Interviewer: The target is toluene monooxygenase from a Rhodocyclaceae bacterium: MSAFPFISNFQGDFLLQLVVSDVNANMDEVAESAAYHSVGRRVAPQPGKIVRVRKAGEADFFPRQLKVADSGLKPMDCLEFIFANPE

The starting nanobody, numbered sequentially, is: QVQLVESGGALVQPGGSLRLSCAASGFIDDLKLVRWYRQAPGKEREWVAGMLSGSSITSYEDSVKGRFTISRDDARNTVYLQMNSLKPEDTAVYYCNVLQRREYWGQGTQVTVSS

Structure prediction before any mutation:
Amino acid sequence: MSAFPFISNFQGDFLLQLVVSDVNANMDEVAESAAYHSVGRRVAPQPGKIVRVRKAGEADFFPRQLKVADSGLKPMDCLEFIFANPE
Amino acid sequence: QVQLVESGGALVQPGGSLRLSCAASGFIDDLKLVRWYRQAPGKEREWVAGMLSGSSITSYEDSVKGRFTISRDDARNTVYLQMNSLKPEDTAVYYCNVLQRREYWGQGTQVTVSS
């Protein structure tokens, strides 16, 4: 297993978090890891929403099933995590 | 606006030590993340070390763990990278990066490790 450290900029969180995921994780799994450190702590849960992932400064979200290893992300990149409706 | 100036890069022999400095100026408020990157000739810029503000949690790329130490002096608005047991493969331009509301980069300082 190959560790992938990144900086989480989670919607509604005033703190950045250092989060470690796996390069074989897909974006939903990355979002779950980031949410663990923010949601229910400094960020209120939003039932019925999913969490989407994008590279900080970019407009488009990664496909939910895209693996980190296939994304072009580099260690310690800053990722944005945004609550969104399922679809 | 934040401006960053790195200094301390030099030519050193293998096994030597250097301390890089990154002086921040301008409006300094709530630096959330400080990182050091390096770029060797012909390679992509790669992350070396990072420090989260407030918690002082630090992280290092595997090849530098135990040899490099990131630190900061808030009174001087300066970030440091202490580099020990330097190797030829550490030769690169070193850049500091900070995140406040946006990312800011310095212009880099050259480190050359050669006999």

Designer: All structures and binding effects here are computed predictions, not measurements.

Interviewer: In which direction does L52M push binding?

Designer: Downward, the prediction says. L52, in the binder's CDR2, rests against the target's I7, Q17 and L18. With methionine no reliable pose emerges, so the cause is unclear. The starting design remains the template.

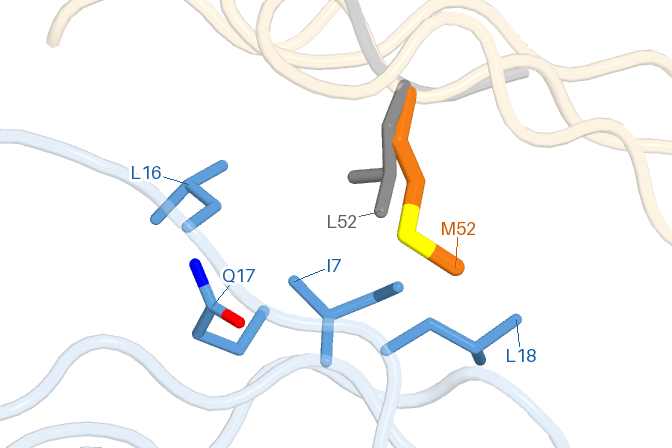
L52M overlaid on the earlier pose near I7, L16, Q17 and L18, with the old side chain gray, the new orange and the target blue. The close-ups each come from a single predicted structure, whose polar contacts are dashed; the discussion ignores those that don't recur across predictions.

Interviewer: Does S59I tend to improve or spoil binding?

Designer: It is predicted to improve it. This CDR2 serine only grazes the target's L18, whereas isoleucine packs against L18 and M76, which probably suit a nonpolar partner. The binder's K32 also gains a hydrogen bond to the target's F14 backbone. This becomes the template.

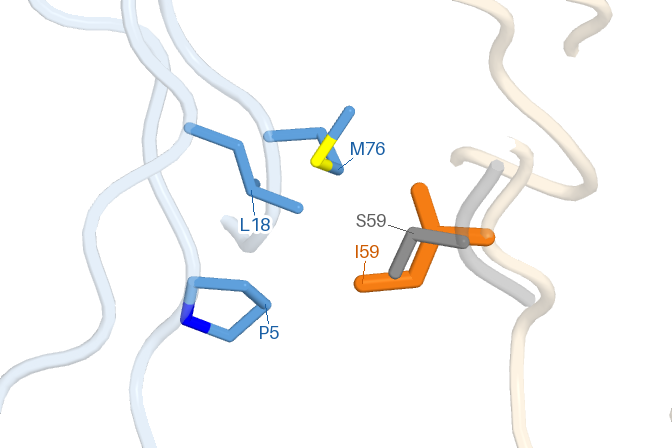
S59I with target residues P5, L18 and M76.

Interviewer: Does L52M damage the interface of this template?

Designer: Yes, predicted binding suffers. Leucine sits against the target's L18, while methionine meets L16 instead, apparently a poor trade. The template stays.

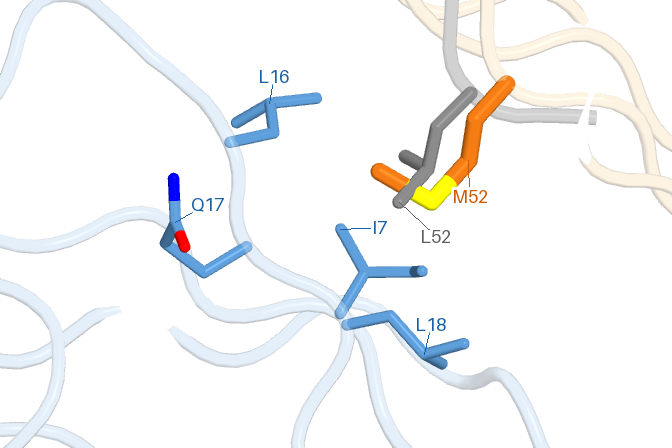
L52M with target residues I7, L16, Q17 and L18.

Interviewer: Is the L52V variant a poorer binder than the template?

Designer: Yes, it is modelled as poorer. Valine gives up leucine's hold on the target's L18 and merely brushes I7, L16 and L18, probably because it is too short.

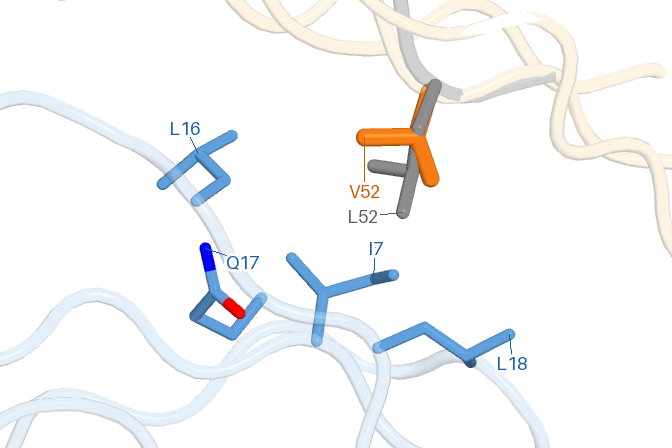
L52V with target residues I7, L16, Q17 and L18.

Interviewer: After R35M/L52Y/E103Y, does the binder attach better?

Designer: No, far less well in the prediction, with no dependable pose. In the template, R35 in CDR1 hydrogen-bonds to the target's M76 backbone, L52 contacts L18, and E103 in CDR3 skims C78. Methionine cannot supply arginine's bond, but no single mutation can be blamed.

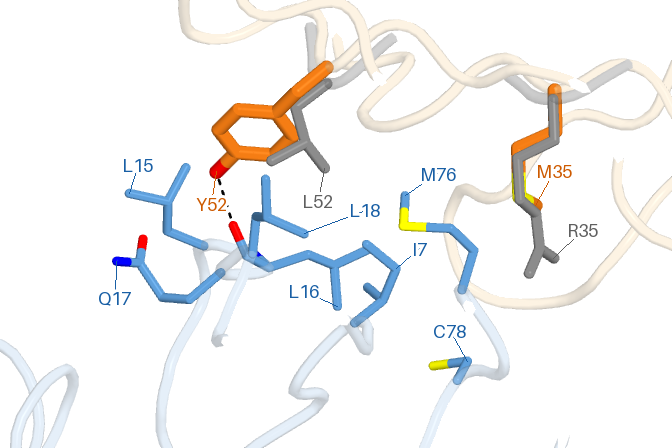
R35M and L52Y with target residues including I7, L18 and M76.

Interviewer: Which way does I57F move binding?

Designer: Down, as computed. This CDR2 isoleucine hardly reaches the target's L18. The ring may be awkward to accommodate, but without a trustworthy pose that is a guess.

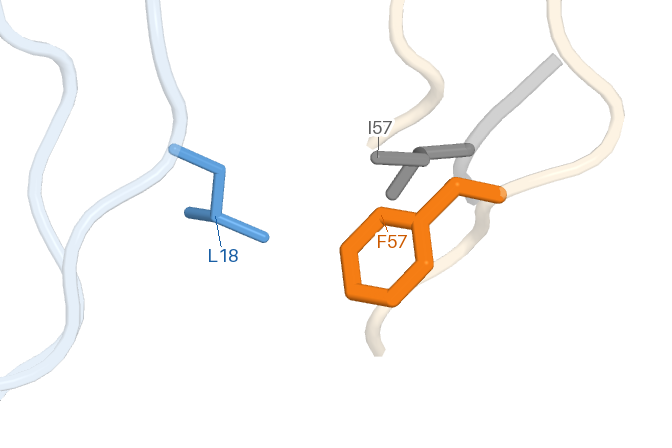
I57F with target residue L18.

Interviewer: Does L52N help or hurt?

Designer: It is expected to hurt badly, and the model finds no convincing placement. Asparagine is near leucine's size but polar, so it probably makes a poor partner for the target's L18. We keep leucine.

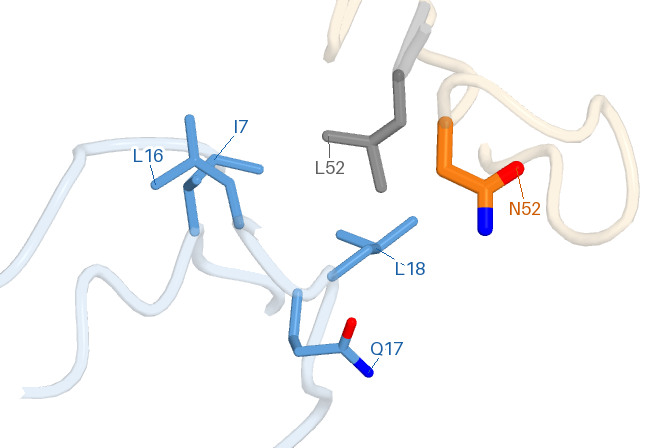
L52N with target residues I7, L16, Q17 and L18.

Interviewer: Does L33F/I57W/I59V damage the interface?

Designer: No, it is predicted to benefit binding, and becomes the template. In CDR1, L33 contacts only the target's I7, while F33 spans I7, L16, Q17, L18 and M76. W57 goes beyond isoleucine's light touch on L18 to pack against P5, L18 and M76. V59 keeps M76 but lets go of L18.

The pose shifts: the binder's R35 settles against M76 and its L99 against I7 and C78, while K32 loses F14 and L16, and E44 loses its salt bridge to the target's K74. Broader hydrophobic coverage may outweigh those losses, though the mutations share the credit.

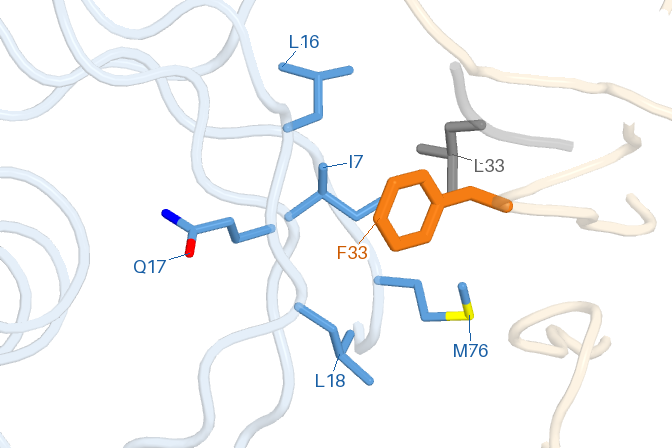
L33F with target residues I7, L16, Q17, L18 and M76.

Interviewer: Is the L31F/F33W/L52M variant a poorer binder?

Designer: No, it is modelled as better, and is the new template. L31 in CDR1 has no lasting contact, but F31 lies against the target's F14 and L15, and its backbone hydrogen-bonds to that of L16. W33 retains phenylalanine's contacts except Q17 and adds a bond to the L16 backbone, which its ring NH could donate. Position 52 trades a faint touch on L18 for packing against L15.

The pose moves again. The binder's K32 regains F14 and L16, R35 packs on I7 instead of M76, W47 leaves P75 and W57 leaves P5. Methionine 52 may suit this pose or simply be carried by the other mutations.

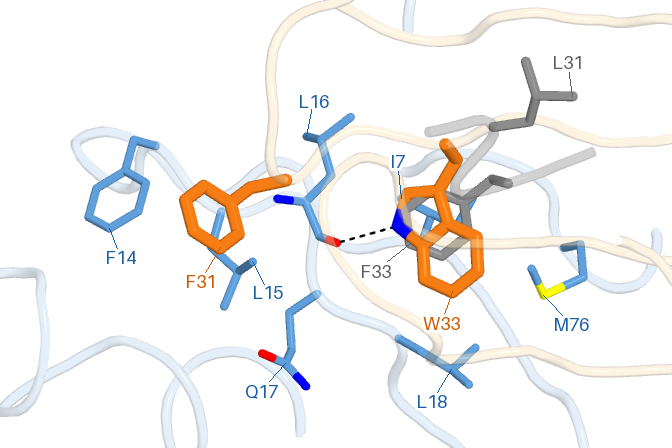
L31F and F33W with target residues including F14, L15, L16 and M76.

Interviewer: After Q100M, does the binder attach better?

Designer: No, less well by prediction. Either side chain at this CDR3 position only grazes the target's L16, yet the binder's F31 loses its packing and backbone bond. The damage seems indirect, and the contacts don't show how it arises.

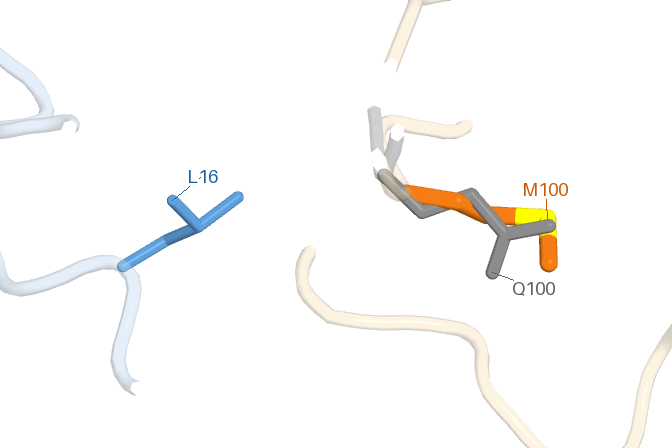
Q100M with target residue L16.

Interviewer: In which direction does F31L push binding?

Designer: Sharply downward in the model. Leucine still meets the target's F14 and L15, but the backbone bond to L16 goes. The binder's K32 also loses F14 and L16, and M52 loses L15. This single reversal suggests that the ring holds the surrounding interface in place, so F31 stays.

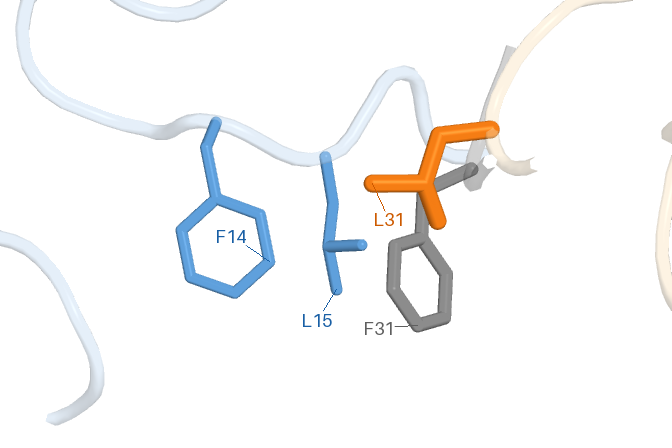
F31L with target residues F14 and L15.

Interviewer: Does W57F/V59I/L99R improve or spoil binding?

Designer: It is predicted to spoil it. F57 keeps tryptophan's contact with the target's L18 but drops Q17, and I59 covers L18 and M76 just as valine does. In CDR3, R99 keeps L16 and C78 but loses I7. A charge on that nonpolar patch may be costly, though this variant doesn't isolate it.

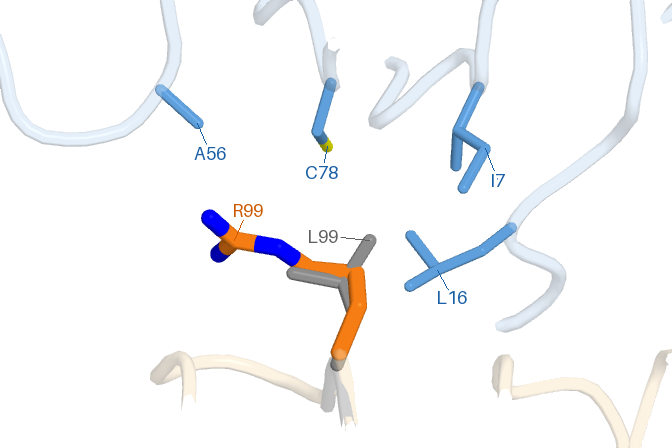
L99R with target residues I7, L16, A56 and C78.

Interviewer: Does F31W damage the interface?

Designer: No, predicted binding holds about level. Tryptophan preserves the packing on the target's F14 and L15 and the backbone bond to L16, so either ring seems to serve. The template keeps phenylalanine.

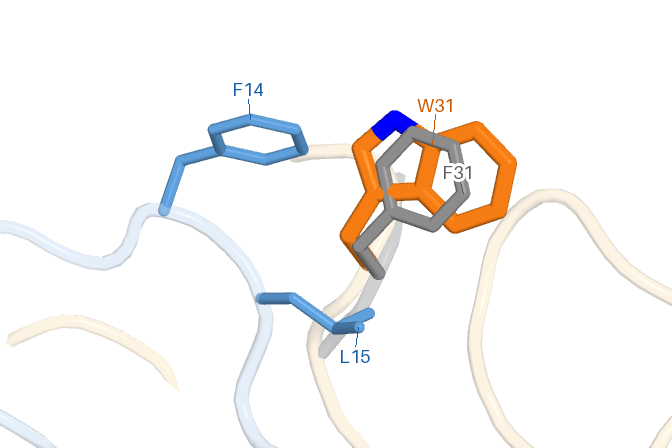
F31W with target residues F14 and L15.

Interviewer: Is the W57I variant a poorer binder?

Designer: No, it is computed to be better, and becomes the template. Tryptophan leans on the target's Q17 and L18, whereas isoleucine makes no persistent contact, and the binder's framework residue W47 recovers P75. Removing bulk may let the rest seat better. More contact at one position need not mean a better design.

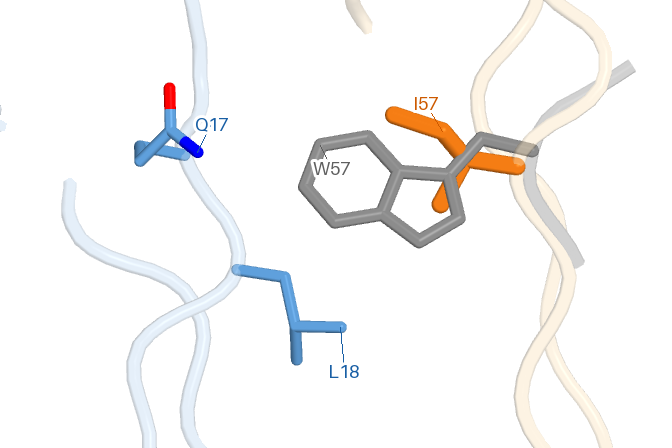
W57I with target residues Q17 and L18.

Interviewer: After R35Y, does the binder attach better?

Designer: No, the prediction is far worse, with no credible pose. Arginine lies against the target's I7 and hydrogen-bonds to the M76 backbone. A rigid tyrosine probably cannot reproduce that combination of reach and bonding.

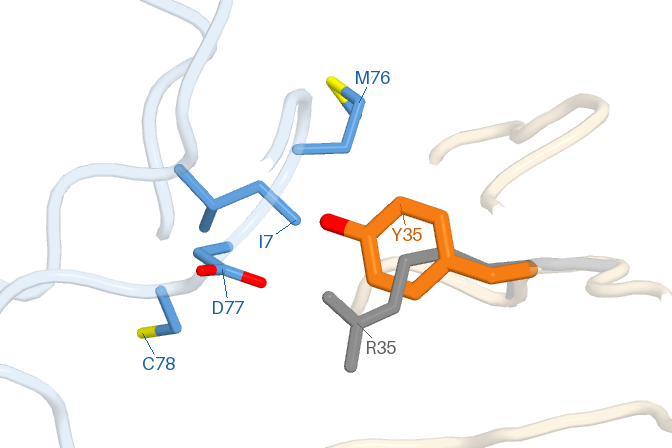
R35Y overlaid on the earlier pose near target residues I7, M76, D77 and C78.

Interviewer: Which way does F31A/M52I/Q100W move binding?

Designer: Steeply down, as predicted. A31 loses phenylalanine's contacts with the target's F14, L15 and L16, and I52 loses L15. W100 only skims L16, as glutamine does, and the binder's K32 loses its bond to F14. This fits the need for a ring at 31, although all three mutations may contribute.

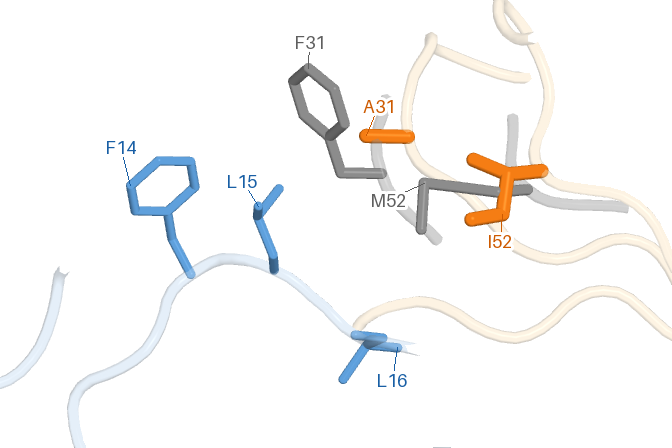
F31A and M52I with target residues F14, L15 and L16.

Interviewer: Which design is best overall?

Designer: The template carrying L31F/L33W/L52M/S59V relative to the start. It has a confidently modelled interface and far better predicted binding: QVQLVESGGALVQPGGSLRLSCAASGFIDDFKWVRWYRQAPGKEREWVAGMMSGSSITVYEDSVKGRFTISRDDARNTVYLQMNSLKPEDTAVYYCNVLQRREYWGQGTQVTVSS

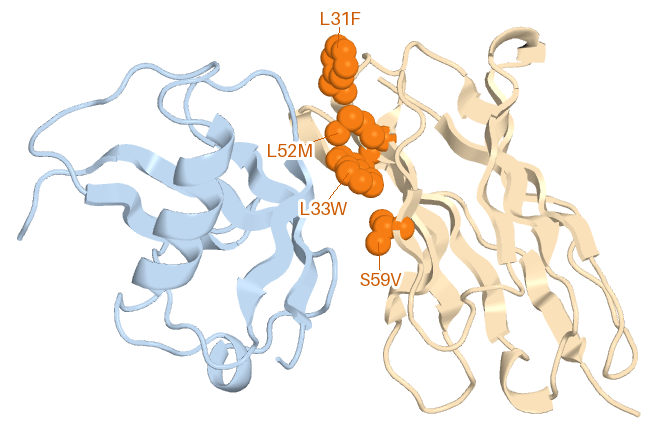
The final complex, with the target pale blue, the binder pale orange and side chains that differ from the start as orange spheres.

Interviewer: What does this target want from a binder?

Designer: The predictions favor hydrophobic coverage secured by hydrogen bonds to the target's backbone, chiefly from CDR1. Binder position 31 wants phenylalanine or tryptophan over the target's F14 and L15. W33 spans I7, L16, L18 and M76 while bonding to L16, and K32 and R35 bond to the backbones of F14 and M76.

Around them, nonpolar M52 meets the target's L15, V59 meets M76, and L99 meets I7, L16 and C78, though the preference at 52 seems to depend on the pose. In the binder's framework, W47 covers P75 and M76, and E44 pairs with K74.

The predictions argue against shrinking 31, replacing R35 or Q100, putting asparagine at 52 or a ring at 57, and, less certainly, placing a charge at 99.